# Designing a minibinder against a Glycomyces cellulose binding domain-containing protein

Target sequence: MLTQTNTDPSCGDGEEPTEPPTTTPPPTGDGCTAAVTVTGDWGSGWQGRVDVTAGASALNGWSLTWTWPASQQVTSAWNADWSQSGAAVTAADVGWNGAVAAGQSREAFGFIASGPATAPQVTCSAA

Starting binder sequence: SPHRERFLRIVKGDGVRDPPLFMRAHDDALVETLERFARRGDDRAIDELIRANSRFARAWNRFTKRGMTDPDALAELIRKAEELARVAAQ

This is the structural model for those sequences.
């Protein structure tokens, strides 16, 4: 009995293909990820946009932290309850923008900062 | 002034109708205005706009945290929007 294993029926019960490896970065927080995009830079200051992505479960609130790599200071922010102490920044949703459907992203909030226009590594936690 | 009108969308009810769309439009207007002031070297207008935007942002957060139905919070938000718009028109 040789070579009996190469006959495949044409029936449609083939396996679902496994999704290829994701190009999305692994989550850096508890149940969500977040990223900063530099959206404007006028020399003496710059604007960032923070996007939040829900993991496998929907978010009903989010909390973010990051540490500035240099001398950045948040001078203004909107759509977040935020603070900065030294290089450490914290931000949380303000209610209406805390819901993110599973696997989806939303624009979370915007800010203006002084110092170098550099996107930090952000840690996201579901509230 | 067209610069002014970009910051008065809340007076027209846009922020209540679609907050995510309002937020994107606000962010775009803010960057464009700050870049305009920067191109002309107007550091004082930049600082003034950032402060006016901070006051607007606090009013917006308060209004939205109250379910977008509190008339006193809305009146304050409109007042901050008008101040921001006036500064942006400089």
């Amino acid at each position: 009995m040789l070579t009996q294993t190469n006959t495949d029926p044409s029936c449609g019960d083939g396996e679902e293909p496994t999704e290829p490896p994701t190009t999305t970065p692994p989550p850096t927080g508890d149940g969500c990820t977040a990223a900063v995009t530099v959206t404007g830079d006028w020399g003496s200051g710059w604007q960032g946009r923070v996007d939040v992505t829900a993991g496998a479960s929907a978010l009903n609130g989010w909390s973010l932290t990051w540490t500035w790599p240099a001398s950045q200071q948040v001078t203004s922010a909107w759509n977040a309850d935020w603070s900065q102490s030294g290089a450490a920044v914290t931000a949380a949703d303000v209610g209406w923008n805390g819901a993110v459907a599973a696997g989806q992203s939303r624009e979370a909030f915007g800010f203006i900062a002084s110092g170098p226009a550099t996107a930090p590594q952000v840690t996201c936690s579901a509230a | 002034s067209p610069h002014r009108e970009r910051f008065l969308r809340i007076v027209k009810g846009d922020g209540v109708r679609d907050p995510p769309l309002f937020m994107r439009a606000h962010d775009d207007a803010l960057v464009e205005t700050l870049e305009r002031f920067a191109r002309r070297g107007d550091d004082r207008a930049i600082d003034e706009l950032i402060r006016a935007n901070s006051r607007f942002a606090r009013a917006w957060n308060r209004f939205t945290k109250r379910g977008m139905t509190d008339p006193d919070a809305l009146a304050e938000l409109i007042r901050k929007a008008e101040e921001l718009a006036r500064v942006a028109a400089q």

All structures and effects on binding described here came from computation, not from experiment.

## Design 1: A29→L

Predicted binding was improved by A29→L. Neither side chain at this helix 2 position stayed in touch with the target, so any effect was presumably indirect. Elsewhere, binder L34 reached target I112 and binder N61 hydrogen-bonded to target D81, while binder R24 lost its salt bridge to target E107. The contacts gave no clear explanation, but this design became the template.

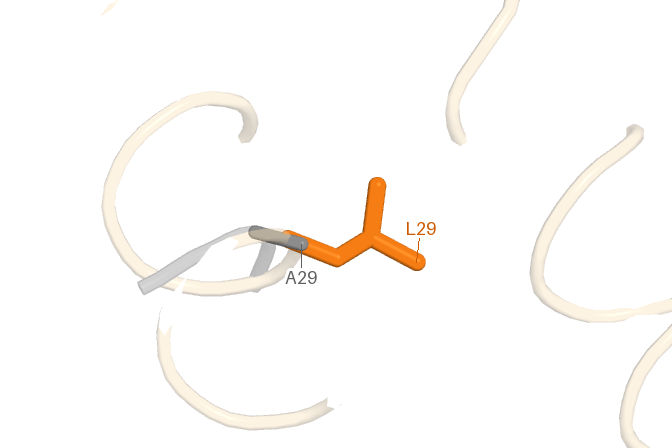
A29→L, with no target residue near enough to draw; close-ups show the old side chain in gray, the new in orange and target residues in blue. Throughout, dashed lines are the polar contacts of just the one model drawn; only those that persist from model to model count as bonds in the text.

## Design 2: D27→Y

With D27→Y, the modelled interface deteriorated sharply. In helix 2, the aspartate had hydrogen-bonded to target W78, despite lying near the like charge of target E107. Tyrosine removed that charge but gave up the bond, resting against target T39 and Q47 instead. The ring was probably a poor fit here.

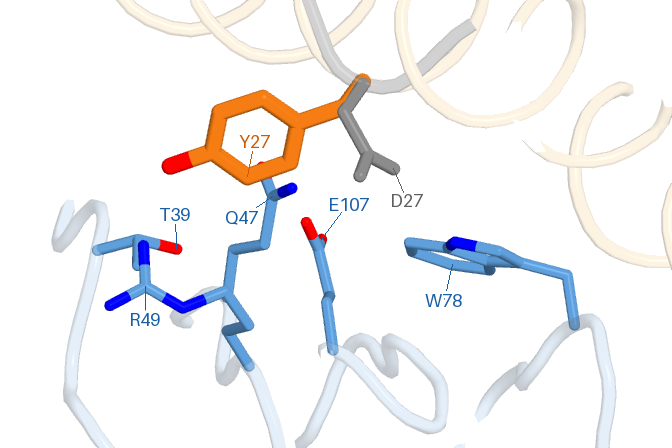
D27→Y among target T39, Q47, R49, W78 and E107.

## Design 3: D27→N, L34→V, S54→M and A57→L

Together, these mutations were expected to give a much weaker binder. In helix 2, N27 hydrogen-bonded to target W78 and E107, while the shorter V34 kept target W42 but traded I112 for Q47. In helix 3, M54 lost the serine's hydrogen bond to target S76, and L57 lay against target W78 as alanine had. No single mutation could be blamed.

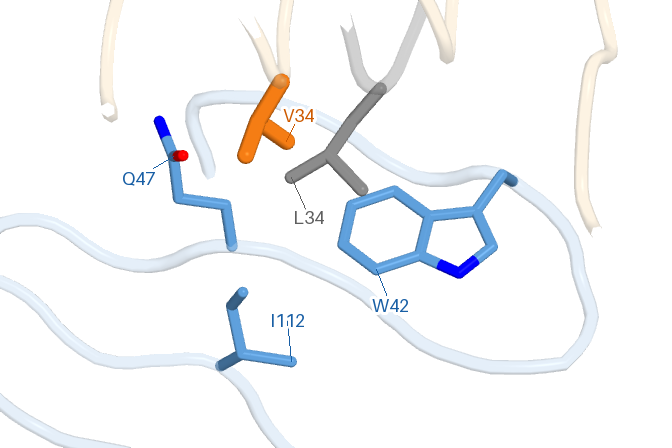
L34→V beside target W42, Q47 and I112.

## Design 4: N53→V

N53→V was predicted to be very harmful. This helix 3 asparagine had hydrogen-bonded to target S76 and leaned on target W78, and the variant could not be placed reliably on the target. Valine's side chain cannot form that bond, and its branching is awkward in a helix; either might have mattered.

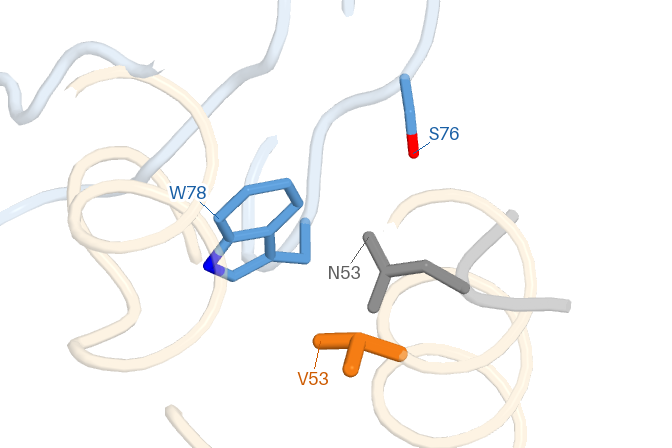
N53→V with target S76 and W78, the variant superimposed on the template's pose.

## Design 5: I46→K

Predicted binding fell steeply with I46→K. The helix 3 isoleucine had rested against target W42. Lysine kept that contact and added a hydrogen bond to target S44, while binder M23 lost target W96. A flexible, charged side chain was probably a poor substitute for a compact hydrophobic one beside the indole.

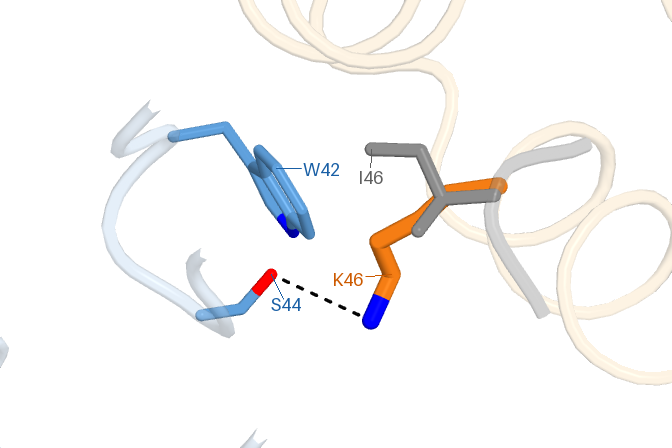
I46→K next to target W42 and S44.

## Design 6: A38→S

The small change A38→S greatly reduced predicted binding. Like the helix 2 alanine it replaced, serine touched target W42, and it also hydrogen-bonded to that residue's backbone. However, binder S54, N61 and K65 lost their links to target S76, D81 and V94, respectively. Satisfying the hydroxyl may have shifted the binder at the expense of helix 3.

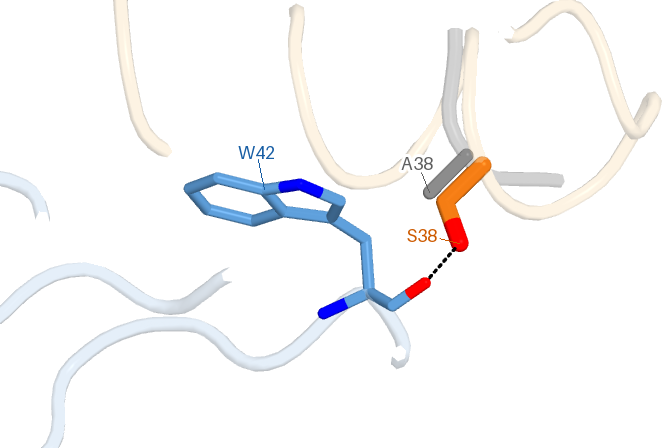
A38→S against target W42.

## Design 7: A38→M

A38→M was also predicted to be harmful, though less so. Methionine kept target W42 and extended to target D41, but binder L34 lost target I112, and binder N53 and S54 lost their hydrogen bonds to target S76. The two replacements suggested that this site suited something both small and nonpolar.

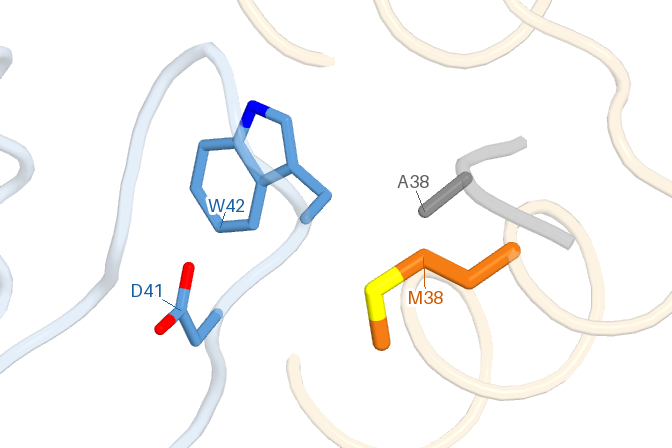
A38→M alongside target D41 and W42.

## Design 8: L30→I, D43→P, I46→L and A57→E

The modelled interface deteriorated badly under this combination, leaving no trustworthy binding arrangement. In the template, L30 and A57 had both touched target W78, I46 had met target W42, and D43 had only grazed target S44. Putting a carboxylate where a methyl had faced tryptophan was a plausible liability, but it could not be separated from the other mutations.

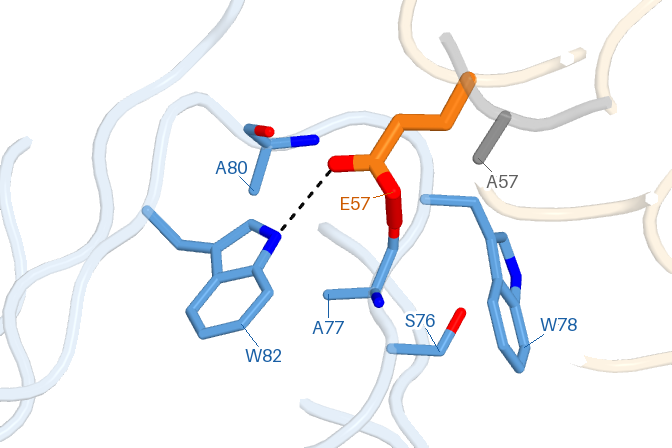
A57→E near target S76, A77, W78, A80 and W82.

## Design 9: T64→W

T64→W was expected to make a far weaker binder. The helix 3 threonine had sat against target W96, and tryptophan covered both W96 and the adjacent G95. Meanwhile, binder N61 lost its bond to target D81, and binder K65 left target V94. The large ring seemed to gain contact at its neighbours' expense.

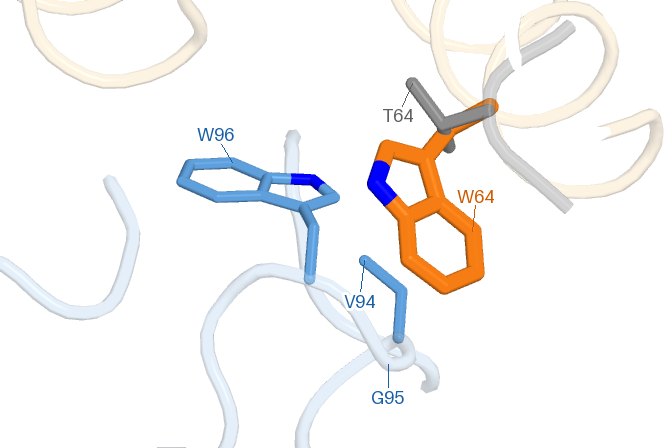
T64→W by target V94, G95 and W96.

## Design 10: I46→P

Predicted binding was reduced by I46→P. Proline no longer held the isoleucine's contact with target W42, and binder L34 lost target I112. Along with the lysine result, this suggested that the position needed hydrophobic bulk able to reach W42. The contacts did not explain why proline cost less than lysine.

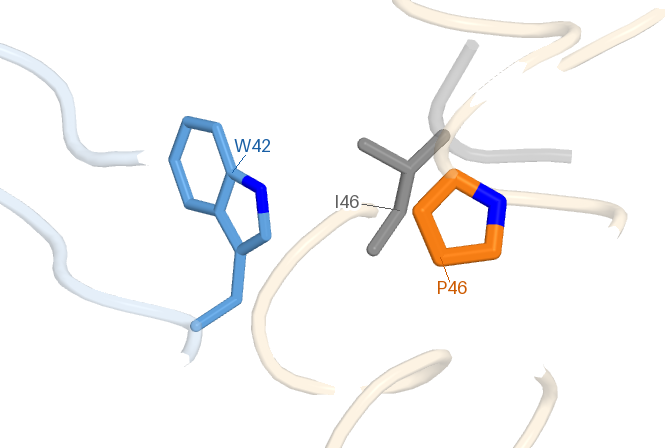
I46→P near target W42.

## Design 11: D27→E

The modelled interface improved with D27→E. Glutamate preserved the hydrogen bond to target W78 and also lay against that residue, although its charge remained near target E107. The extra methylene probably allowed a closer fit without tyrosine's bulk. This design became the template, carrying L29 and E27.

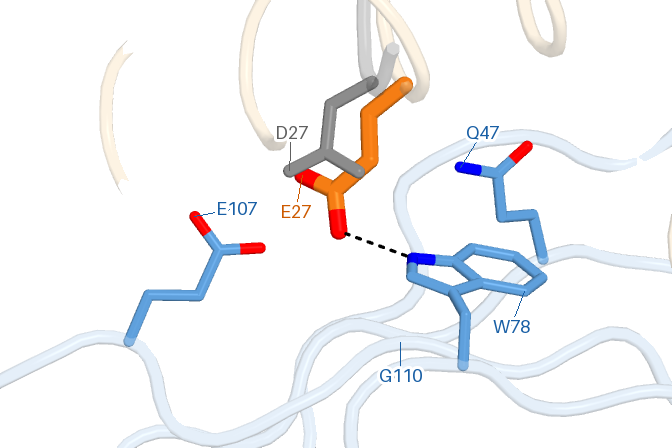
D27→E among target Q47, W78, E107 and G110.

## Design 12: P19→R

P19→R was predicted to do considerable harm. Arginine still touched target W96, as proline had, but binder P20 lost that tryptophan and binder L34 lost target I112. The rigid proline pair at the start of helix 2 may have presented a shape that a flexible side chain could not maintain.

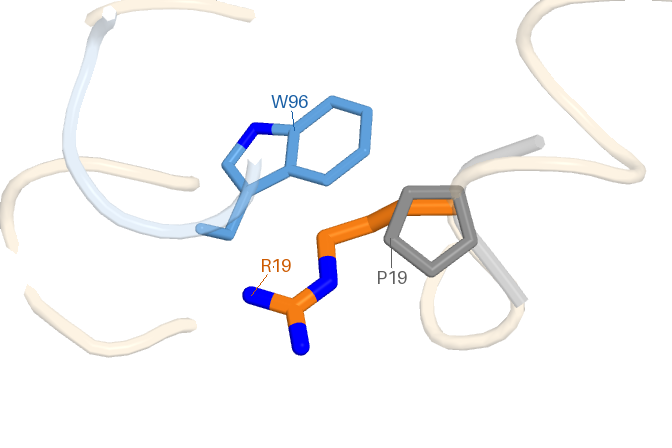
P19→R against target W96.

## Design 13: P19→F, M23→K, H26→F and V31→S

Predicted binding was greatly reduced by these helix 2 mutations. F19 and F26 retained their predecessors' contacts with target W96 and W78, respectively, and S31 hydrogen-bonded to target Q47, which valine had only brushed. K23 formed a salt bridge with target E107 but surrendered methionine's contacts with target W96 and F109. Binder P20 again lost W96, echoing P19→R, although the cause could not be isolated.

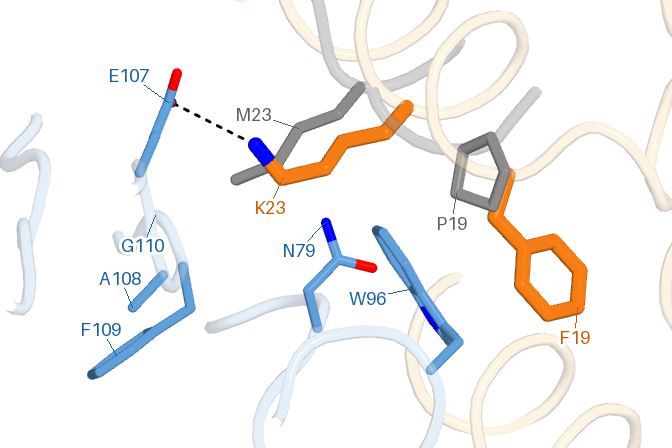
M23→K and P19→F with target N79, W96, E107, A108, F109 and G110.

## Design 14: L34→K

A much weaker binder was expected from L34→K. The leucine in helix 2 had bridged target W42 and I112, whereas lysine kept only W42. Binder I50 also lost I112, and binder E27 lost its hold on target W78. A charge probably sat poorly in this hydrophobic patch.

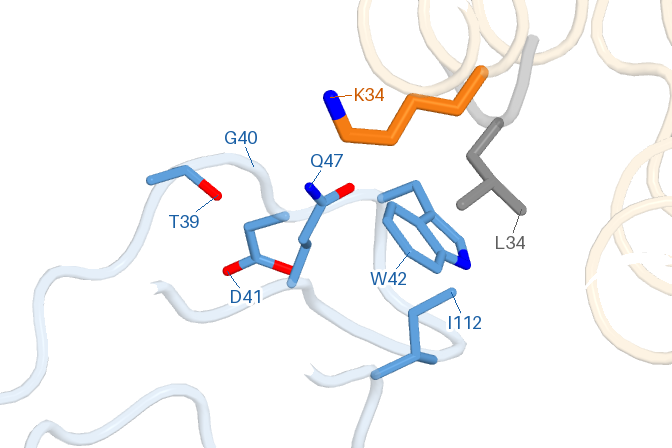
L34→K amid target T39, G40, D41, W42, Q47 and I112.

## Design 15: G13→S, V16→N, M23→Q and A45→L

This set of mutations was predicted to be helpful. Loop positions 13 and 16 and helix 3 position 45 had no lasting contact with the target, before or after. Q23 gave up methionine's contact with target F109 but kept W96 and E107, and its amide hydrogen-bonded to the backbone of target E107 and A108.

Those bonds offered an attractive explanation, since the edge of a strand can supply partners for an amide, but Q23 was never tested alone. Notably, the gain came even as binder E27 left target W78 and binder L34 left target I112. All four mutations entered the template.

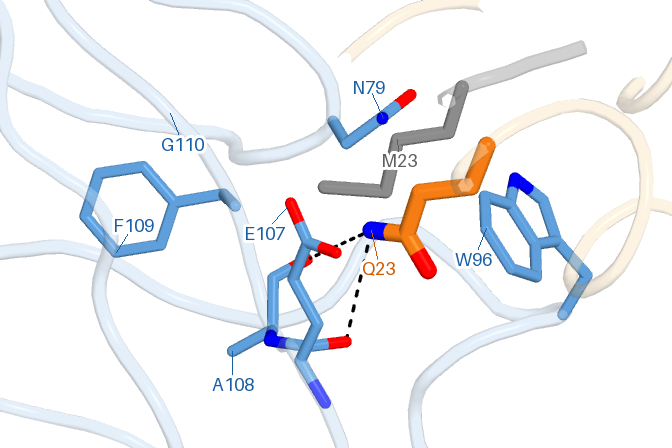
M23→Q beside target N79, W96, E107, A108, F109 and G110.

## Design 16: P19→K, Q23→I, V31→K and A57→E

These mutations severely reduced predicted binding, and the binder's placement became uncertain. They removed the proline facing target W96 and the amide bonded to the target backbone. They also put charges where V31 had skimmed target T39 and Q47 and where A57 had met target W78. Their individual contributions remained unknown.

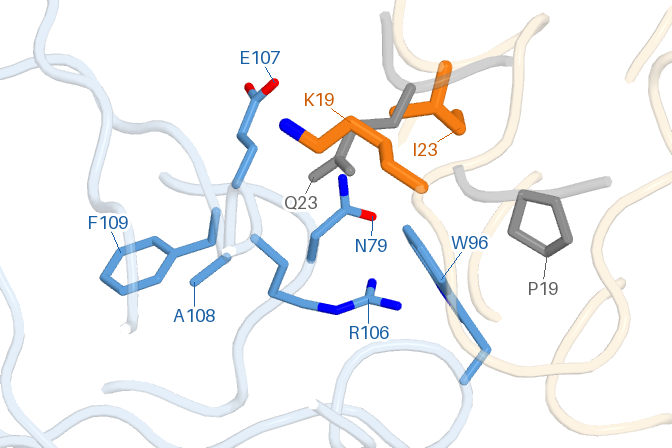
Q23→I and P19→K with target N79, W96, R106, E107, A108 and F109, the variant superimposed on the template's pose.

## The final design

Design 15 was the best overall, carrying G13→S, V16→N, M23→Q, D27→E, A29→L and A45→L. Its predicted binding was far better than that of the starting binder, and its interface was modelled with confidence.

Final binder sequence: SPHRERFLRIVKSDGNRDPPLFQRAHEDLLVETLERFARRGDDRLIDELIRANSRFARAWNRFTKRGMTDPDALAELIRKAEELARVAAQ

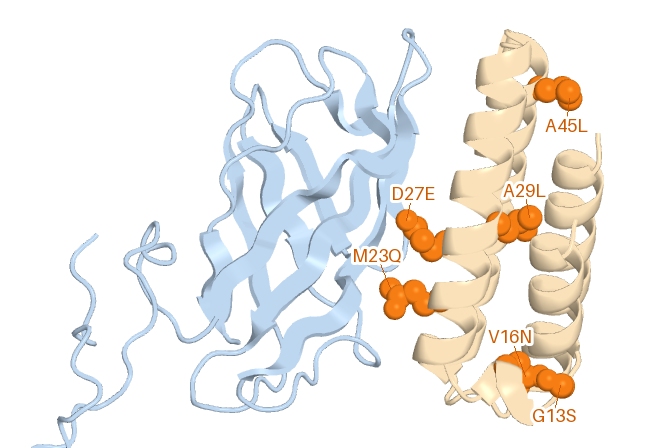
The final complex, with the target in pale blue, the binder in pale orange and side chains that differ from the start as orange spheres.

## What this target wants from a binder

The predictions favored close-fitting coverage of three target tryptophans by helices 2 and 3. Target W42 was met by binder L34, A38 and I46, which called for a small nonpolar residue at 38 and larger aliphatic ones at 34 and 46. Target W78 was covered by binder H26, L30 and A57, none of which was varied alone. Target W96 was met by binder P19, P20, Q23, W60 and T64, with proline preferred to arginine at 19 and threonine to tryptophan at 64. Binder I50 against target I112 and binder K65 against target V94 completed the interface.

Among polar residues, the predictions favored glutamate at 27, despite the nearby target E107, and asparagine over valine at 53. More tentatively, they supported glutamine at 23, reaching the target backbone.

They argued against lysine at 34 or 46, proline at 46, serine or methionine at 38, and large aromatic rings at 27 or 64. Glutamate at 57 was suspect, though only tried in combinations. An added hydrogen bond or salt bridge was not enough by itself: several designs gained one, lost contacts elsewhere and were predicted to bind much more weakly.